Client: The target is a RiboL-PSP-HEPN domain-containing protein from Burkholderiaceae.

Target sequence: MDVDFFLRVRVGFIRQLYETSAAAYRERKRLIEAGQAPYEPPYSEDGEPPFLVEWEEADDSLHVLGYACLSMLSDTMKVFLSTWQREARVRDDPSLQKIFQKRGFVEGYRALFEKSLGIRFADSEVDLRLLEQVVMARNRIQHQEYLGSNRPSHSQSDLKRFHHPFFVDKHEHSVLVREKKGESIWLMAPRVSVTGEQLLSVLKEVERFSTWMDTAMQKVSERRARRLHENP

Starting minibinder: SETDAKVEFYIKHKSWVLEMAKGMGGLGSEKIVISIVTTFLANVLPKEEDNIRVIRGLYKDDPELLEKNIKALKKYRKENS

Computed backbone of the complex, before any changes:
């Protein structure tokens, strides 16, 4: 199984899905704001903005699109790691379950593969905490239970794990964060935000991780082949 | 051709398009989900007939949703000539 190839095809799909769809919704918002066809305003001097519903639908679609792409990337990362686990014949380890539950999915696989295969995720030089935040943000997206809300928020536990979460709107960050006594304080929990720039950054990081993992797993395979040859 | 290769790619990976649509079901209305699917397909595959081919593959077992997606696609393409 070429796990790196599968990952790259899937990441390419996510990238194209976001870039193509987001461009269309951004153009709709631009045309409405500019009063250009097909959103030319009617001749009216009242204060009601024309096409507000259409603008809000485009804006909502951009948010839903970002959440869907992030969720798909998180699921891709989970399949990627579970597939390498199977290919390397690494069994589940119940003693590590607390790490998966308390420290996160990526940290759990780091512990599992370091213990079972002797490879160190730190050698990848990939921002593993950024990769963990993909899973964390997806969990907030998945666990949305509020009626009428279409934008999930980070939790207090998220902010304790990652004081400045990556998936936050820059403007909201500037408004909600206050500096006091050398510490940053959140006035309220920020919403989960997925922009094109944020998504592109994590897509590239996942690809770098996959490239490193492919090399690391080849070395594991070669080491196992030598030991089999030495001890037939 | 490149166009045929793109159509075959999206037909082959229609489960990924469906996965995206199902993943949005808890986050957006049916209208928003249909909008994203049809907007995406209309912009990656220039020919309407190719859009319809993929949509039929996605929703072959759901005639109601199939019809809603085709209607939304045709409306989108007419408005965005």

Consultant: All structures and binding effects discussed here are predicted, not measured.

Client: How does the binder mutation Glu19→Ser compare with the starting design?

Consultant: It probably underperforms by a wide margin. Glu19, in the binder's first helix, forms a salt bridge with target Arg10, though it also lies near the like-charged Asp75. Serine cannot keep that bridge, but the variant has no reliable placement, so the cause is uncertain.

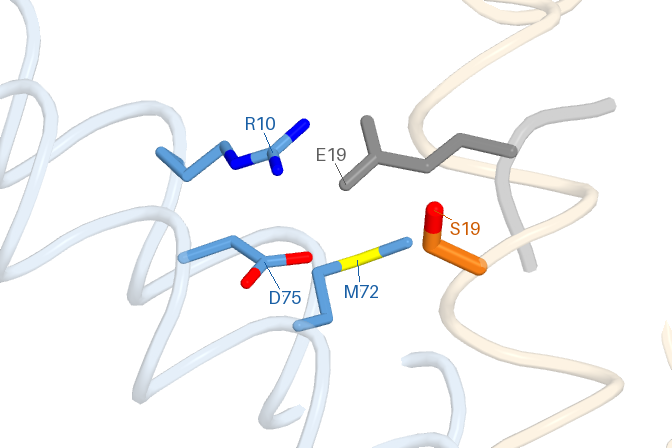
Glu19→Ser overlaid on the earlier pose, with the old side chain gray, the new one orange, and target Arg10, Met72 and Asp75 blue. These views use one predicted model apiece and draw its polar contacts as dashes; the text counts only contacts that most of the models share.

Client: Would the Lys31→Pro variant bind less well than the start?

Consultant: Yes, far less well, by prediction. Lys31, in the second helix, pairs with target Glu57. Proline removes the charge and may distort the helix, either of which could explain why no clear binding mode emerges.

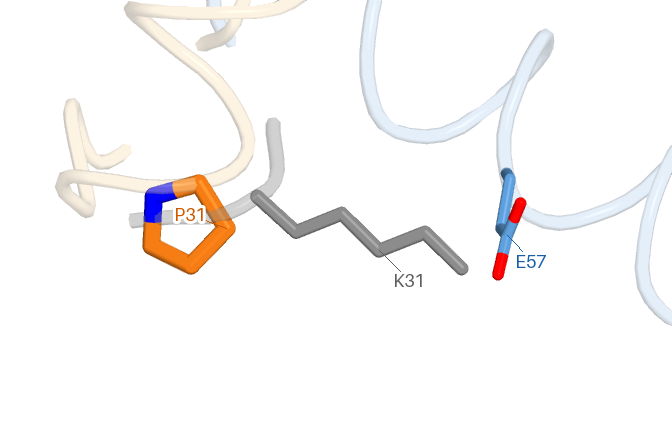
Lys31→Pro on the earlier pose, beside target Glu57.

Client: Is Ile36→Trp likely to strengthen binding?

Consultant: No, it probably weakens it greatly. From the second helix, Ile36 nestles against target Tyr25, Ser61, Val64 and Leu65, and its backbone hydrogen-bonds to Tyr25. Tryptophan gives no convincing complex, plausibly because its rings fit that space poorly.

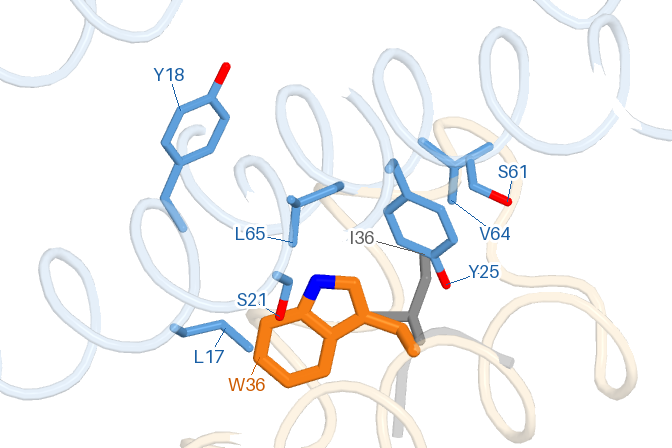
Ile36→Trp on the earlier pose, among target Tyr25, Ser61, Val64 and Leu65.

Client: Evaluate Ser35→Thr against the start.

Consultant: It probably does much worse. Binder Ser35 hydrogen-bonds to target Tyr25 through both backbone and side chain. Threonine keeps a hydroxyl, but its extra methyl may crowd that arrangement, and the binder's position becomes uncertain.

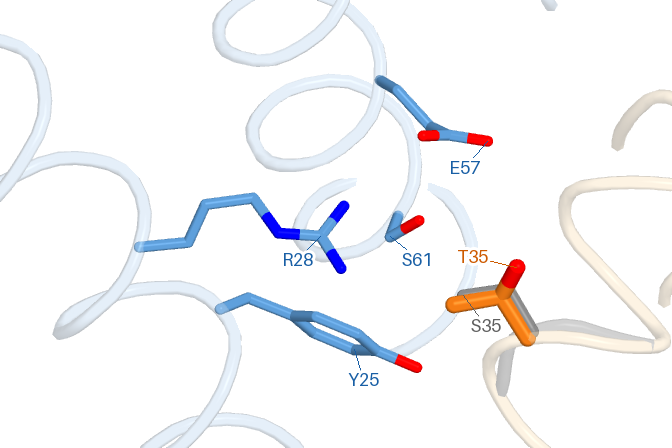
Ser35→Thr with target Tyr25, Arg28, Glu57 and Ser61.

Client: Would the Phe40→Tyr variant bind less well?

Consultant: Yes, the predicted loss is large. Phe40, in the second helix, rests on target Phe13, Gln16 and Leu17. Tyrosine yields no dependable pose, perhaps because burying a hydroxyl in this largely nonpolar patch is costly.

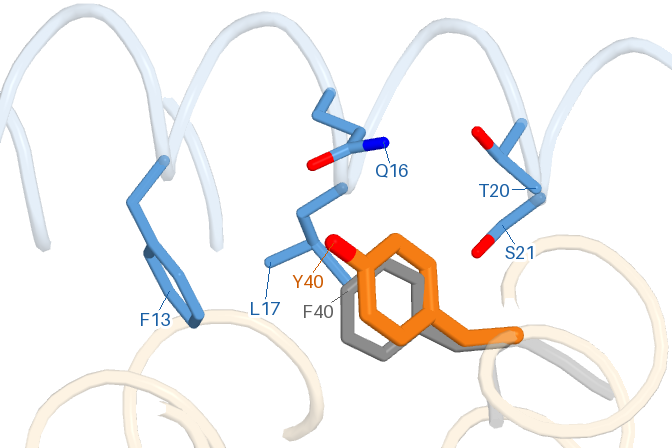
Phe40→Tyr on the earlier pose, with target Phe13, Gln16 and Leu17.

Client: Is Phe40→His likely to strengthen binding?

Consultant: No, it probably weakens it sharply, again leaving the docking unresolved. Histidine offers target Phe13 and Leu17 a smaller, more polar ring. Together, the two variants suggest that this position needs a nonpolar side chain.

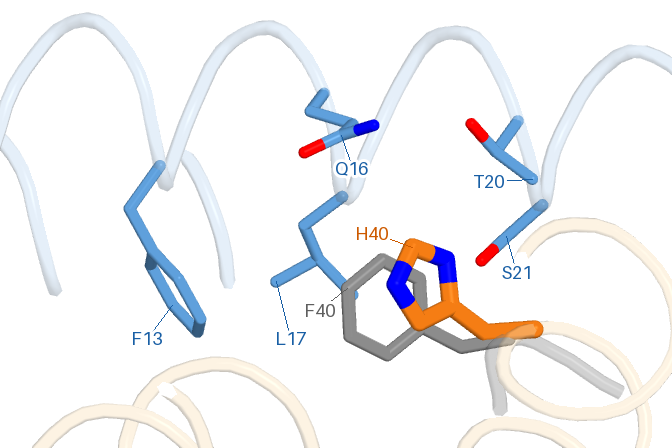
Phe40→His on the earlier pose, with target Phe13, Gln16 and Leu17.

Client: How does Ile36→Met compare with the start?

Consultant: It probably falls far short, with no settled placement. Methionine is hydrophobic, but longer and more flexible than isoleucine. Taken with tryptophan, this suggests that shape matters beside target Tyr25 and Leu65.

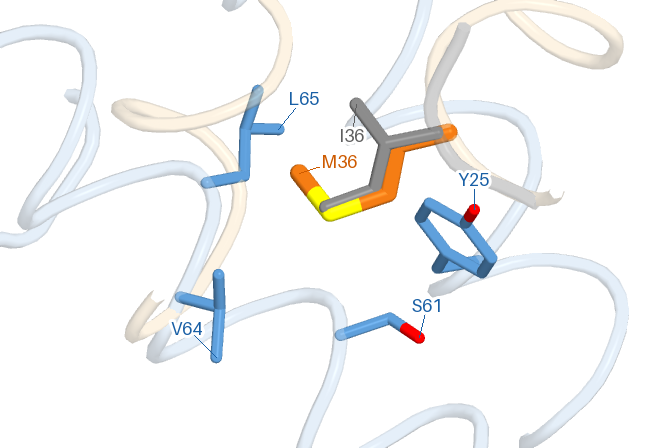
Ile36→Met on the earlier pose, among target Tyr25, Ser61, Val64 and Leu65.

Client: Would the Gly28→Ala variant bind less well?

Consultant: No, it is predicted to bind better, and becomes the best design so far. Either residue in this binder loop only grazes target Val64, so contacts don't explain the gain. Alanine may make the loop less flexible.

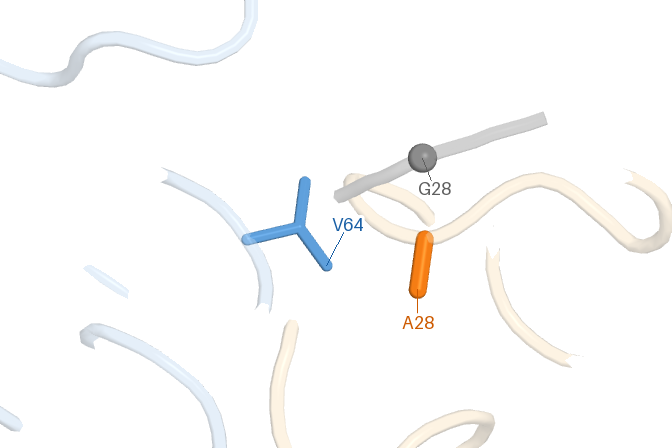
Gly28→Ala near target Val64.

Client: With Ala28 kept, is Val44→Gln likely to strengthen binding?

Consultant: No, it probably weakens it severely. Val44, in the second helix, lies against target Gln16 and Thr20. Glutamine gives no trustworthy pose, suggesting that a compact nonpolar group suits this spot despite its polar neighbours.

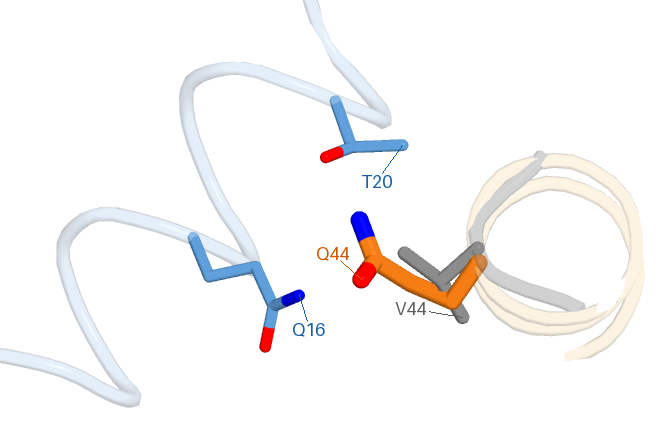
Val44→Gln on the earlier pose, with target Gln16 and Thr20.

Client: Evaluate Val17→Phe against the best design so far.

Consultant: It probably outperforms it, and is carried forward. In the Ala28 design, Val17 in the first helix makes no consistent target contact, whereas phenylalanine reaches target Phe13. Binder Gly23 also gains a backbone hydrogen bond to target Ser71, and binder Leu27 meets target Gln144. The larger ring plausibly fills unused space.

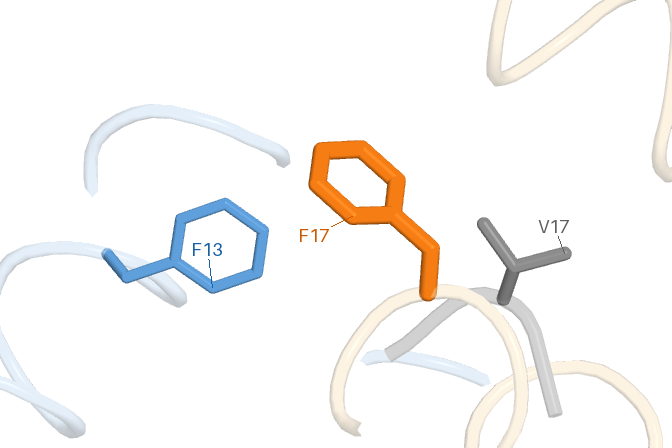
Val17→Phe beside target Phe13.

Client: Would the Glu79→Asp variant bind less well?

Consultant: No, about as well, by prediction, so Glu79 stays. Both acids, in the fourth helix, merely brush target Pro38, so shortening the side chain presumably costs little.

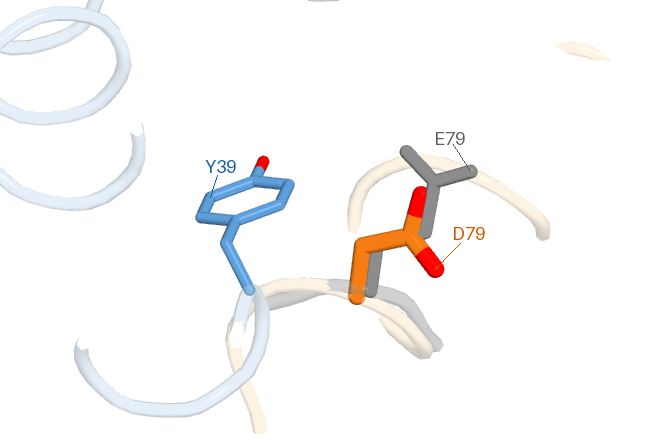
Glu79→Asp with target Tyr39.

Client: Is Tyr76→Phe likely to strengthen binding?

Consultant: No, it probably weakens it. Tyr76, also in the fourth helix, lightly contacts target Ala24 and Arg28, while phenylalanine skims only Arg28. The hydroxyl may matter, but such faint contacts don't establish why.

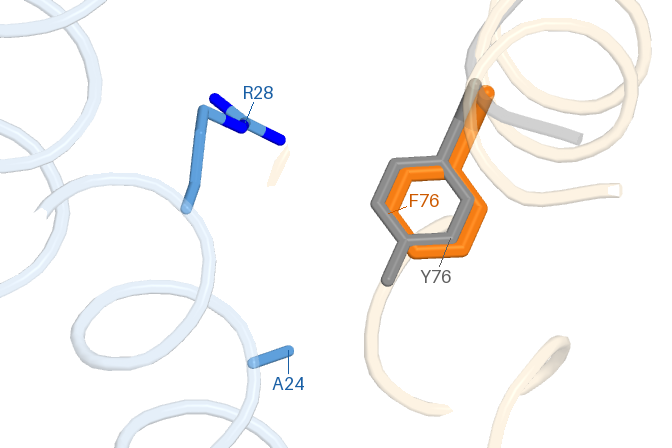
Tyr76→Phe near target Ala24 and Arg28.

Client: How does Thr39→Val compare with the best design so far?

Consultant: It probably matches it, and is not kept. Both similarly shaped residues lean on target Tyr25 from the second helix, so the threonine hydroxyl appears dispensable.

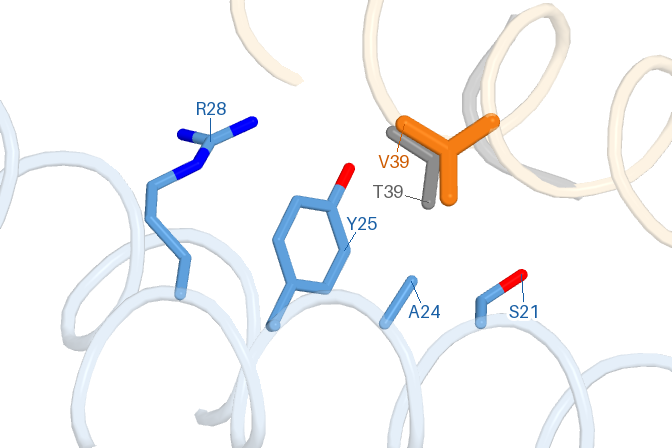
Thr39→Val with target Ser21, Ala24, Tyr25 and Arg28.

Client: Would the Lys14→Leu variant bind less well?

Consultant: No, it is expected to bind better, and becomes the best design so far. Lys14, in the first helix, has no stable target partner, while leucine sits against target Phe13. Binder Phe9 and His13 also gain contact with that ring, and binder Tyr10 adds packing against target Gln16.

In exchange, binder Trp16 leaves target Val9, binder Phe17 leaves target Phe13, and the Glu19 bridge to target Arg10 disappears. Better burial of Phe13 may outweigh these losses, which also suggests that the bridge alone may not explain Glu19→Ser.

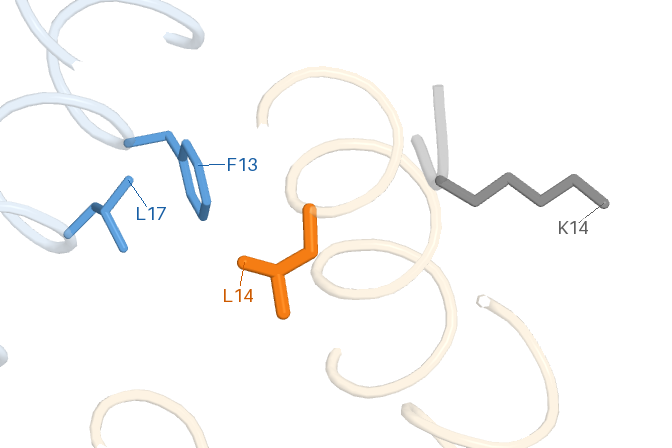
Lys14→Leu with target Phe13 and Leu17, the old binder overlaid on the new pose.

Client: Is Met20→Val likely to strengthen binding?

Consultant: No, it is probably neutral, so Met20 stays in the first helix. Methionine contacts target Ser71, Met72 and Asp75. Valine trades Asp75 for Ala68, and binder Trp16 loses its hydrogen bond to Asp75. The remaining packing apparently suffices.

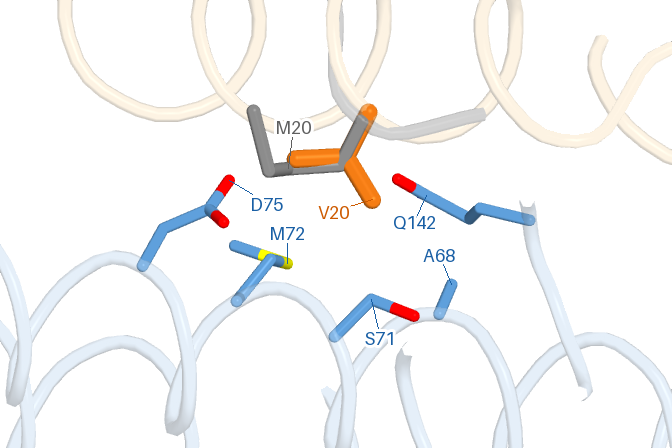
Met20→Val with target Ala68, Ser71, Met72 and Asp75.

Client: Evaluate Met24→Leu against the best design so far.

Consultant: It probably performs about the same, and is not adopted. From the first helix, both side chains cover target Tyr67, Ala68 and Ile141, a patch that seems to accept either hydrophobic shape.

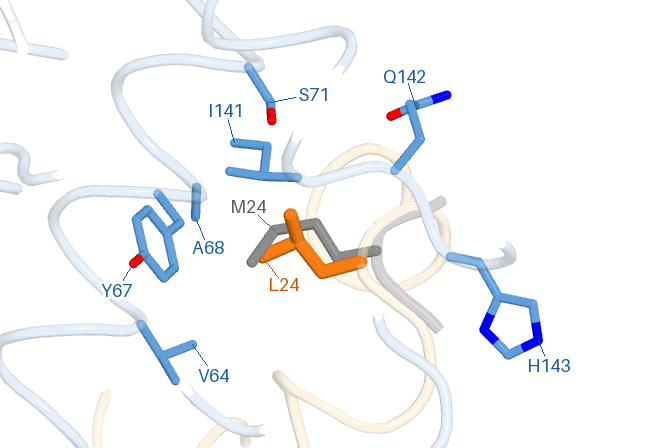
Met24→Leu with target Tyr67, Ala68 and Ile141.

Client: Would the Ile32→Ser variant bind less well?

Consultant: No, predicted binding is similar, and Ile32 stays. In the second helix, isoleucine spans target Asp60, Ser61 and Val64, while serine keeps only Val64. Binder Lys31 and Ile36 gain packing against target Glu57 and Val64 respectively, which may compensate, although binder Val44 loses target Thr20.

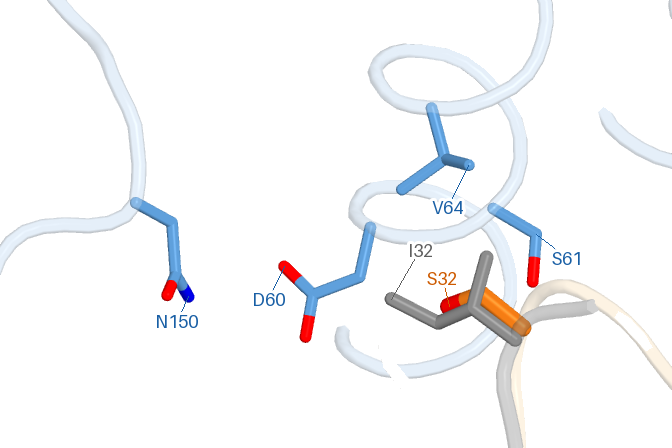
Ile32→Ser with target Asp60, Ser61 and Val64.

Client: Which design ranks best overall?

Consultant: The one combining Gly28→Ala, Val17→Phe and Lys14→Leu. It is predicted to bind far better than the start, with a confidently modelled interface.

Final sequence: SETDAKVEFYIKHLSWFLEMAKGMGGLASEKIVISIVTTFLANVLPKEEDNIRVIRGLYKDDPELLEKNIKALKKYRKENS

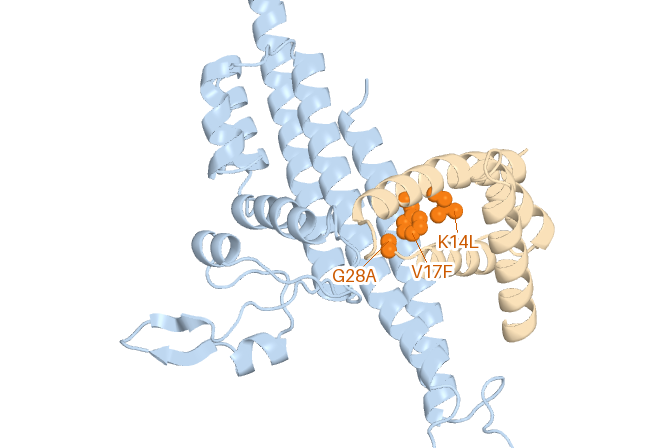
The final complex, with the target pale blue, the binder pale orange, and binder Leu14, Phe17 and Ala28 side chains as orange spheres.

Client: What does this target want from a binder?

Consultant: The predictions favor a broad hydrophobic face built from two helices. On the first, Leu14 joins Phe9, Tyr10, His13 and Trp16 around target Phe13, while Phe17 ends up against target Leu17, Ala68 and Met72. On the second, they favor branched Ile36 against target Tyr25 and Leu65, nonpolar Phe40 against Phe13 and Leu17, and compact Val44 against Gln16 and Thr20.

Among polar binder residues, they favor small Ser35 bonding to target Tyr25 and Lys31 pairing with target Glu57. Glu19, Tyr76 and the loop's alanine at 28 are preferred for less clear reasons. Binder positions 20, 24, 32, 39 and 79 tolerate the substitutions tried.

They argue against serine at 19, proline at 31, threonine at 35, tryptophan or methionine at 36, and added polarity at 40 or 44.